Nanobody variants against a DUF306 domain-containing protein

The target is a DUF306 domain-containing protein from Flavobacteriaceae.

Target sequence: MKTFGLLFSSLSLVISLSCNGNSNKKDSQNEQKNSSPQEQLSSDQENSQESLVDKKWKLTKLLGREVSELDSSAQRVFIQFSTQENRLSGNSGCNSFGGTYTLKQGNRFETSQLISTMMACENMEIEDQFIGVLQKADTYIINENTLQITKARMAPLAEFELEN

Starting nanobody, numbered sequentially along the chain: ELQLVESGGGLVQAGGSLTVSCAASGRTSSIAVMAWSRQAPGKERELVAGINSDGTTNYADTVKGRFTISRDNAKNTLYLQMNSLKPEDTAMYYCAALAELDPPRLLYEYYWGQGTQVTVSG

Predicted complex (target, then binder):
Amino acid sequence: MKTFGLLFSSLSLVISLSCNGNSNKKDSQNEQKNSSPQEQLSSDQENSQESLVDKKWKLTKLLGREVSELDSSAQRVFIQFSTQENRLSGNSGCNSFGGTYTLKQGNRFETSQLISTMMACENMEIEDQFIGVLQKADTYIINENTLQITKARMAPLAEFELEN
Amino acid sequence: ELQLVESGGGLVQAGGSLTVSCAASGRTSSIAVMAWSRQAPGKERELVAGINSDGTTNYADTVKGRFTISRDNAKNTLYLQMNSLKPEDTAMYYCAALAELDPPRLLYEYYWGQGTQVTVSG
């Protein structure tokens, strides 16, 4: 006798809090935006995207370790998000790599599968770690001249500085 | 500036063989790597095989022993010989390349073609 009981993960509870007394129309300086949250998110996303793209980002930390503490190949690591054809390119330590990227709301991004030159180097550890981090990350955070990439809300997987 | 055009896709029975080709034109002397990737319905694109300019090759585990990548430098053409095809090999097959930008820059650009469909029945 087989039991046909279906266990529905029944509902999660309902949250009914909304204290929206009045949505302050008080603009701070952003000025024209008494707009919906959607518009504000779009505006913030555009500013973040402009800060990200068409710039060379040189690695400063990988998986919590400073580049100065790593194999010297880590000093060659950089990435660039080109607006032309949404190309992602860079160097992973020994090899150059490329692919494409997609930007999404909330400072999220995804990468295509990457292809790279296939030089055998004495130490491939940095290369493998960086490519793995780059394909795992889904969020970017920029503060002035620094870029961090992370997965969800974890600690940054890699950190970069703008190369001038 | 670099163009990649795939051809040779088609319908083939399981256990059969097929060769797909990718003709490169434009800045072909700057190509450092060429590769095949594929995308099956409902799945993400995945790398299948790659070949460096020095002839070094790499394969995904799912195709090792069945697929062979090769390149004819005189014709600027990349090939993928696919043997022992399975229904799971059904996908759009894309050619891709890394080409060095003007040599003084040491930066590589990613190029891709529009794909050729391979359908394995049975």

All structures and binding effects described here come from computation, not from experiment.

The first variant changes the binder's Ala32 to Tyr in CDR1 and Tyr111 to Lys in CDR3, and is expected to reduce affinity greatly. Ala32 only grazes target Thr117, while Tyr111 lies against target Arg87. The variant has no reliable bound structure. Tyrosine may crowd the small site at position 32, and lysine may repel the arginine, but the two effects cannot be separated.

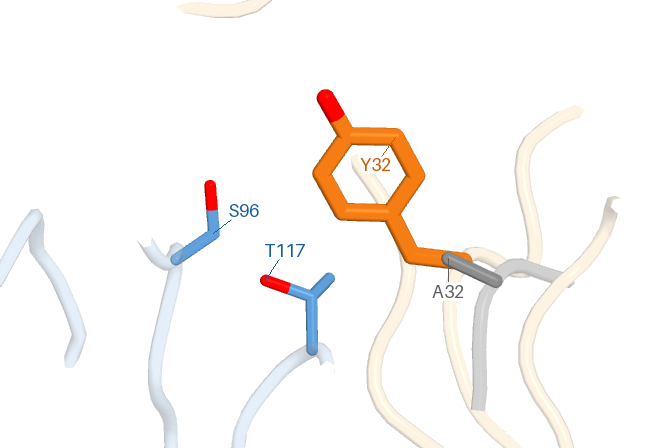
Ala32 to Tyr near target Ser96 and Thr117, with the old side chain in gray, the new one in orange and target residues in blue. Only one of the repeated predictions is pictured each time, with dashes for its possible hydrogen bonds; the text counts only contacts that most of the models share.

Ala99 to Leu, in CDR3, is superior by the score and becomes the running best. Neither side chain keeps a contact with the target. Further along the loop, however, binder Leu106 now meets target Arg76, Phe78 and Asn91. The benefit may be indirect, with the larger residue shaping CDR3 so that Leu106 reaches the surface.

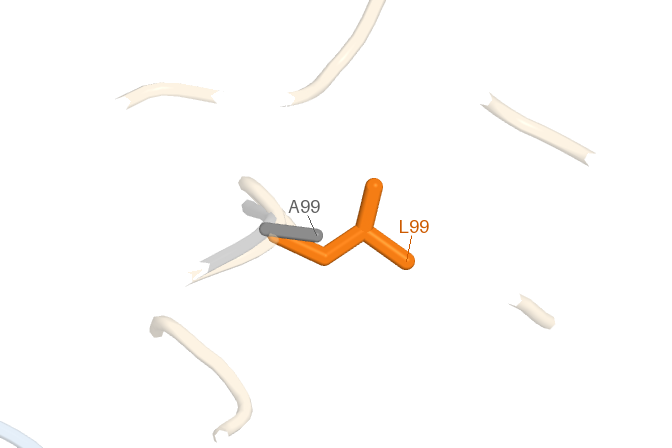
Ala99 to Leu, with no target residue near enough to draw.

Changing Pro103 to Ala and Pro104 to Glu, also in CDR3, is expected to enhance affinity, and both mutations are carried forward. Neither position engages the target consistently before or after, although the binder's framework Leu47 gains a contact with target Gln113. Proline restricts the backbone, so replacing two may let the loop settle more comfortably. Neither mutation can be credited alone.

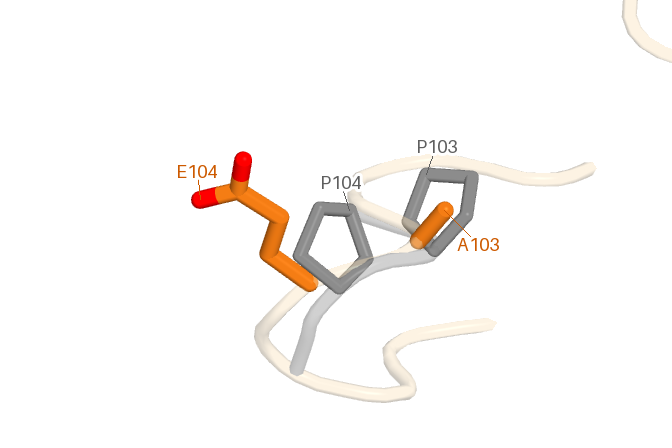
Pro103 to Ala and Pro104 to Glu, with the old binder laid onto the new pose and no target residue within drawing range.

A variant with Val33 to Asn in CDR1 and Tyr111 to Glu in CDR3 is far inferior by the score. In the running best, Val33 rests on target Thr117 and Tyr111 on target Arg87, whereas the variant cannot be placed with confidence. Glutamate could in principle pair with the arginine, but trading two packing side chains for polar ones may cost more than that attraction offers.

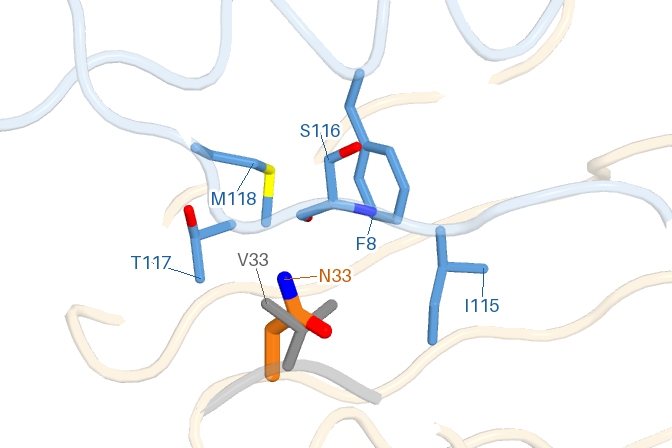
Val33 to Asn, laid onto the earlier pose, with target Phe8, Ile115, Ser116, Thr117 and Met118.

Mutating Leu98 to Phe in CDR3 is expected to reduce affinity sharply. The leucine fits against target Phe97, Gly98, Ile115 and Ser116, where a strand runs beside a loop. With phenylalanine, no dependable pose emerges. Since both residues are hydrophobic, the likely problem is shape: a larger, rigid ring may not fit where the branched leucine does.

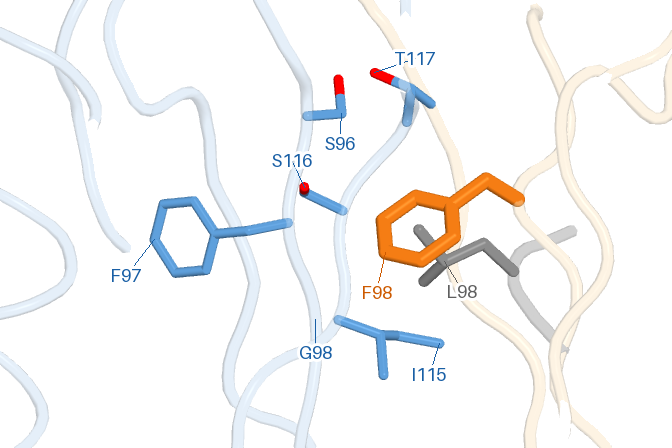
Leu98 to Phe among target Ser96, Phe97, Gly98, Ile115, Ser116 and Thr117.

Pairing Val33 to Thr in CDR1 with Leu106 to Gly in CDR3 gives a much inferior design by the score. Val33 contacts target Thr117, and Leu106 covers target Phe78 and Asn91, but the variant's binding mode is uncertain. Threonine keeps valine's shape while adding a hydroxyl, and glycine removes a side chain and loosens the loop. Either could undermine nonpolar packing.

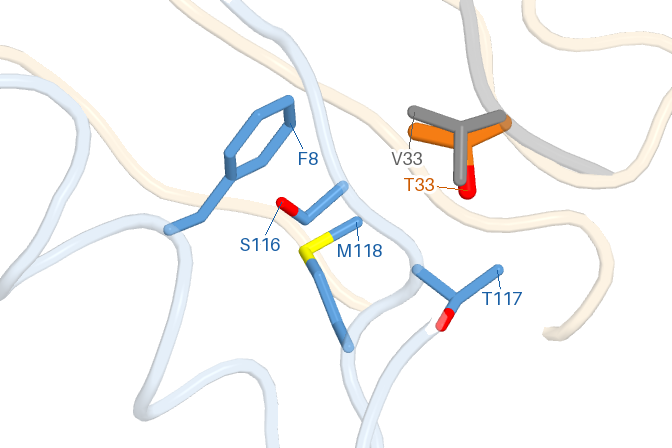
Val33 to Thr, superposed on the earlier pose, with target Phe8, Ser116, Thr117 and Met118.

With Leu106 to Gly and Tyr110 to Phe, both in CDR3, a large reduction in affinity is expected. Phe110 keeps the tyrosine's backbone hydrogen bond to target Arg87 and its packing against target Gly98, Gly99, Thr100 and Ile115. Gly106 loses target Asn91 and scarcely reaches target Phe78. The pose moves, with binder Ser37 gaining a hydrogen bond to target Gln113 and binder Trp112 leaving target Thr100. The contacts point to the missing leucine, though the lost tyrosine hydroxyl may also matter.

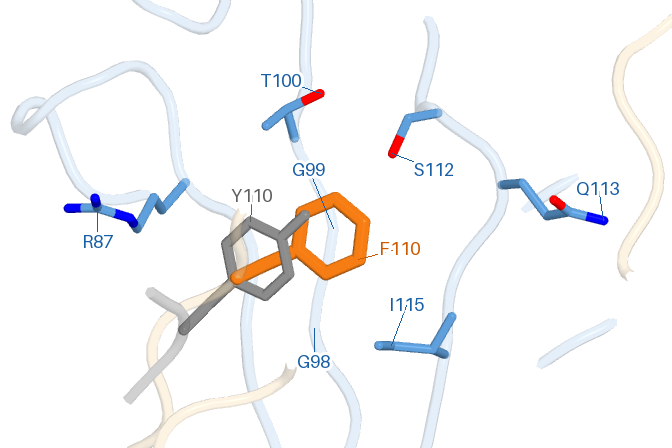
Tyr110 to Phe with target Arg87, Gly98, Gly99, Thr100, Ser112, Gln113 and Ile115.

Asn52 to Phe, in CDR2, is far inferior to the running best by the score. Both residues lie against target Met118, but the binder shifts and its Leu47 gains a backbone hydrogen bond to target Gln113. These contacts do not account for the loss. Aromatic rings often pair well with methionine, but this one may be too bulky for the existing pose.

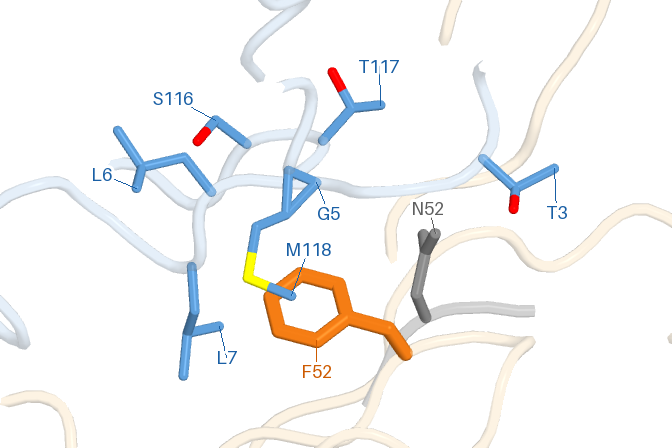
Asn52 to Phe with target Thr3, Gly5, Leu6, Leu7, Ser116, Thr117 and Met118.

Changing Leu106 to Tyr in CDR3 is expected to reduce affinity by a wide margin. The tyrosine retains the leucine's contacts with target Phe78 and Asn91 and extends to target Ser96, but the binder is displaced. Making room for the ring may disturb the fit elsewhere, so touching more of the target need not help.

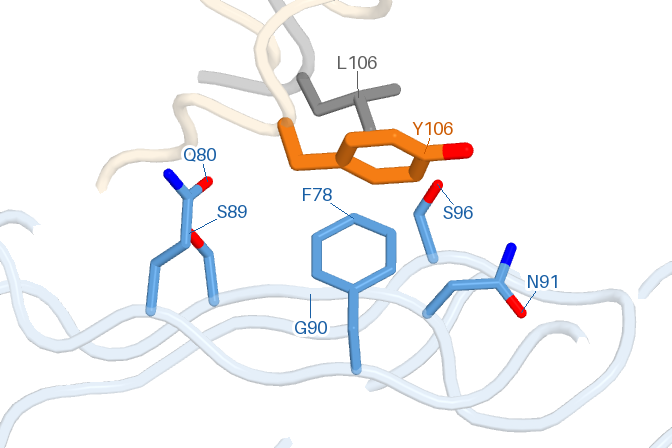
Leu106 to Tyr, with the old binder laid onto the new pose, beside target Phe78, Gln80, Ser89, Gly90, Asn91 and Ser96.

Together, Thr56 to Ile in CDR2 and Leu107 to Asp in CDR3 are expected to enhance affinity, and this variant becomes the running best. Thr56 brushes target Thr3 and Met118, and Ile56 only the latter. Asp107 gives up the leucine's contact with target Phe78 and finds no stable partner. The pose adjusts, and binder Asn52 gains a hydrogen bond to the backbone of target Thr117. Better seating of CDR2 may outweigh the lost packing, although which mutation causes it is unknown.

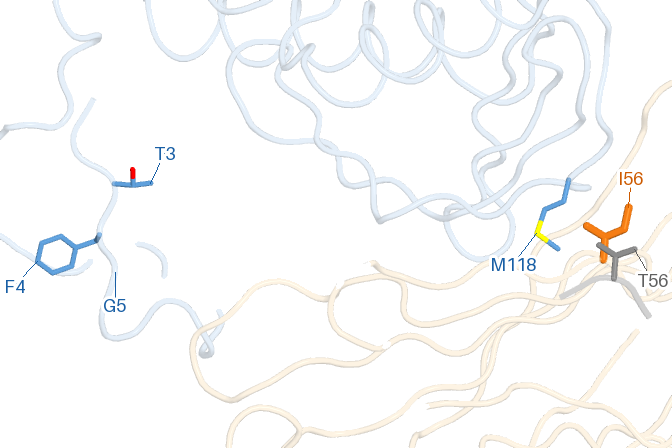
Thr56 to Ile with target Thr3, Phe4, Gly5 and Met118.

Asn52 to Leu with Ile56 to Val, both in CDR2, is expected to reduce affinity greatly. Asn52 forms hydrogen bonds to the backbone of target Thr117 and Met118, whereas leucine can only lean against those residues. The shorter Val56 loses isoleucine's light touch on target Met118. Binder Asn58 also leaves that methionine, while binder Trp112 picks up target Glu85. The missing hydrogen bonds are a plausible cause, but this pair alone cannot establish it.

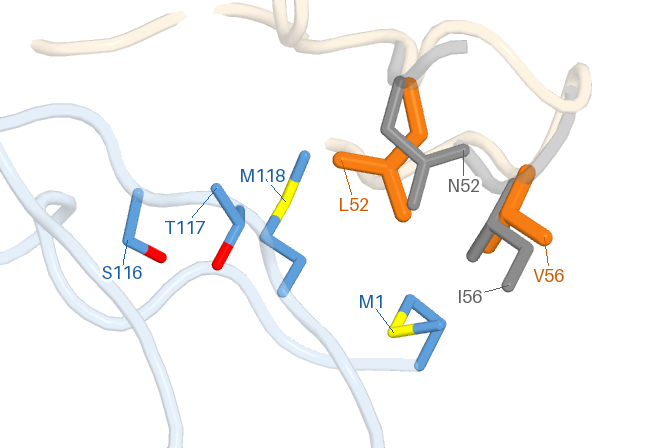
Asn52 to Leu and Ile56 to Val, with the old binder superposed on the new pose, near target Met1, Ser116, Thr117 and Met118.

Asn52 to Leu on its own is also far inferior by the score. The leucine sits against target Thr117 and Met119, and both hydrogen bonds to the target backbone are gone. With Ile56 left in place, the mutation at position 52 is enough for a large loss. Leucine is close to asparagine in size, so this result and the phenylalanine variant together suggest that the site needs the polar amide as well as a compact shape.

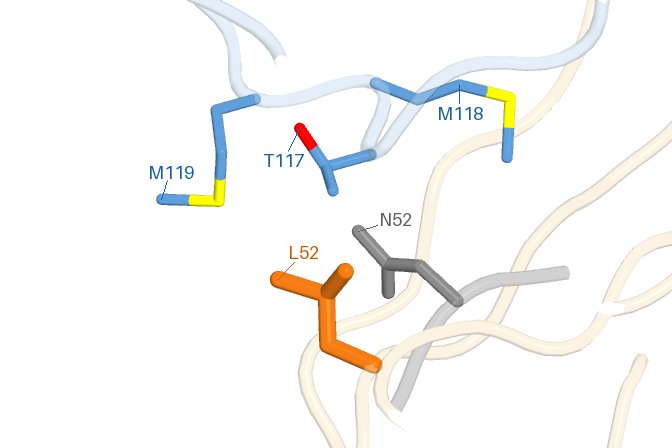
Asn52 to Leu with target Thr117, Met118 and Met119.

The combination of Leu106 to Arg and Tyr110 to Phe, in CDR3, is inferior by the score. In place of the leucine's packing against target Phe78 and Asn91, Arg106 brings a positive charge close to target Arg76. Phe110 again preserves the backbone hydrogen bond to target Arg87 and the contacts with target Gly98, Gly99, Thr100 and Ile115. Repulsion between the arginines and lost packing are likely contributors, though the effect of Phe110 is not isolated.

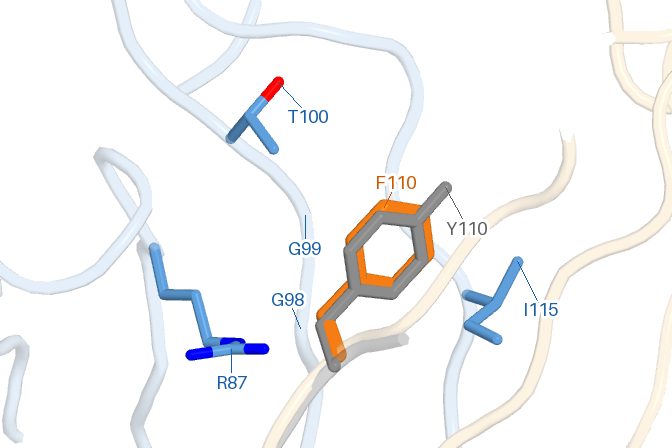
Tyr110 to Phe with target Arg87, Gly98, Gly99, Thr100 and Ile115.

For Val33 to Ala in CDR1 with Asn58 to Lys in CDR2, reduced affinity is expected. Val33 now rests on target Ile115 in the running best, and the smaller alanine only skims target Ile115, Ser116 and Thr117. Lys58 lies against target Met118, as the asparagine does. Losing valine's two methyl groups probably loosens the hydrophobic fit, although the added charge at position 58 could also play a part.

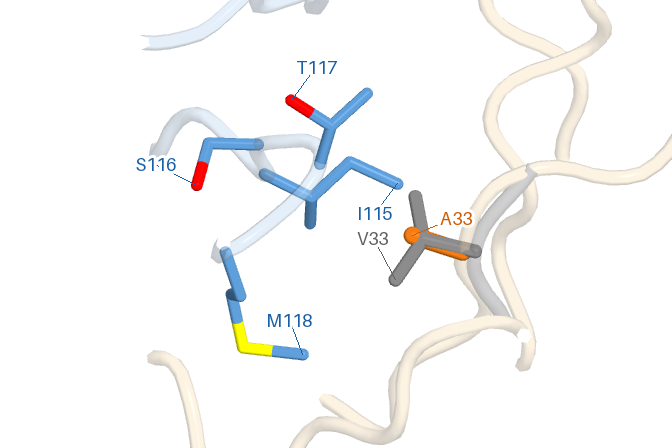
Val33 to Ala with target Ile115, Ser116, Thr117 and Met118.

Mutating Leu98 to His and Tyr111 to Ile, both in CDR3, produces a far inferior variant by the score. Leu98 nestles against target Phe97, Gly98, Ile115 and Ser116, and Tyr111 against target Arg87, but the new complex is too uncertain for contacts to be assigned. Histidine, like phenylalanine, puts a flat ring at position 98, and it adds polarity too. Isoleucine removes the aromatic face that can lie along an arginine. Either change could be responsible.

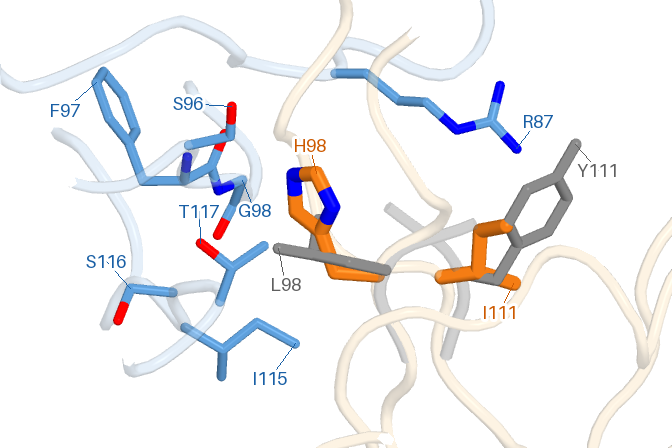
Leu98 to His and Tyr111 to Ile, laid onto the earlier pose, with target Arg87, Ser96, Phe97, Gly98, Ile115, Ser116 and Thr117.

Glu100 to Val with Leu101 to Ile, in CDR3, is expected to reduce affinity sharply. Neither position has a lasting contact with the target before or after, so the contacts offer no explanation. Both new residues branch close to the backbone, and a negative charge is removed, which might alter the conformation of the loop.

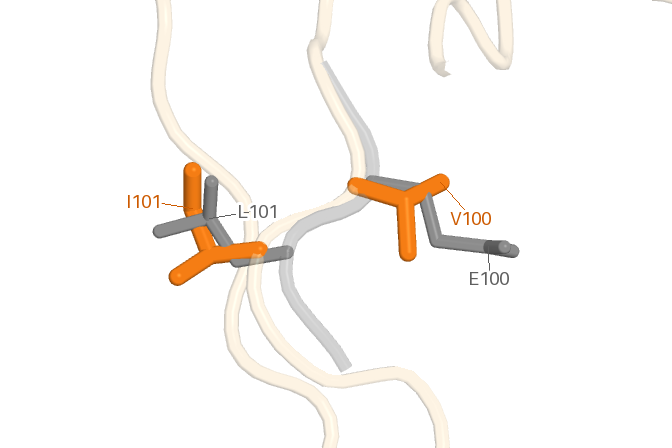
Glu100 to Val and Leu101 to Ile, with the old binder laid onto the new pose and no target residue near enough to draw.

The best design overall carries Thr56 to Ile, Ala99 to Leu, Pro103 to Ala, Pro104 to Glu and Leu107 to Asp. It is far superior to the starting nanobody by the score, and its interface is predicted with confidence.

Final nanobody: ELQLVESGGGLVQAGGSLTVSCAASGRTSSIAVMAWSRQAPGKERELVAGINSDGITNYADTVKGRFTISRDNAKNTLYLQMNSLKPEDTAMYYCAALLELDAERLDYEYYWGQGTQVTVSG

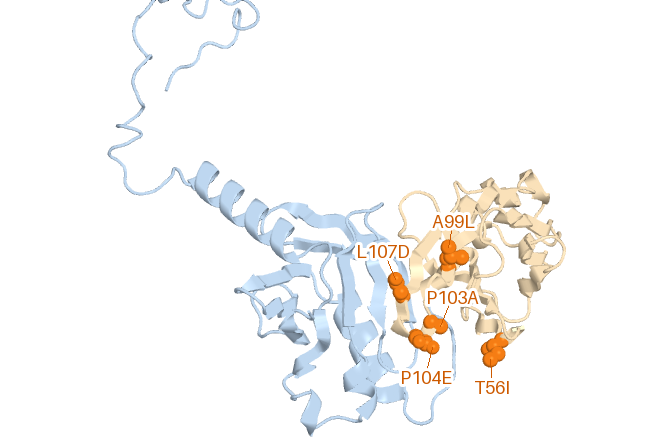
The whole final complex, with the target in pale blue, the binder in pale orange and the side chains that differ from the start as orange spheres.

Against this target, the predictions favor a CDR3 that packs across the strands. Binder Leu98 supplies a branched aliphatic side chain against target Phe97, Gly98, Ile115 and Ser116, and binder Leu106 supplies another against target Phe78 and Asn91. Binder Tyr110 covers target Gly98 through Thr100 and Ile115, while its backbone, Glu109 and the aromatic Tyr111 engage target Arg87. Binder Tyr108 and Trp112 add packing, though no variant tests them. Along the target loop from Ile115 to Met118, the favored binder residues are a nonpolar valine at 33 and an asparagine at 52 that can hydrogen bond to the backbone, with Asn58 alongside.

The predictions disfavor rings at binder position 98, hydrophobic replacements at 52 and tyrosine at 106. On the less direct evidence of paired mutations, they also disfavor glycine or arginine at 106, smaller or polar residues at 33, and loss of the ring at 111. CDR3 positions away from the target matter too, possibly through loop shape: the predictions favor Leu99 and the pair Ala103 and Glu104, with Glu100 and Leu101 left as they are.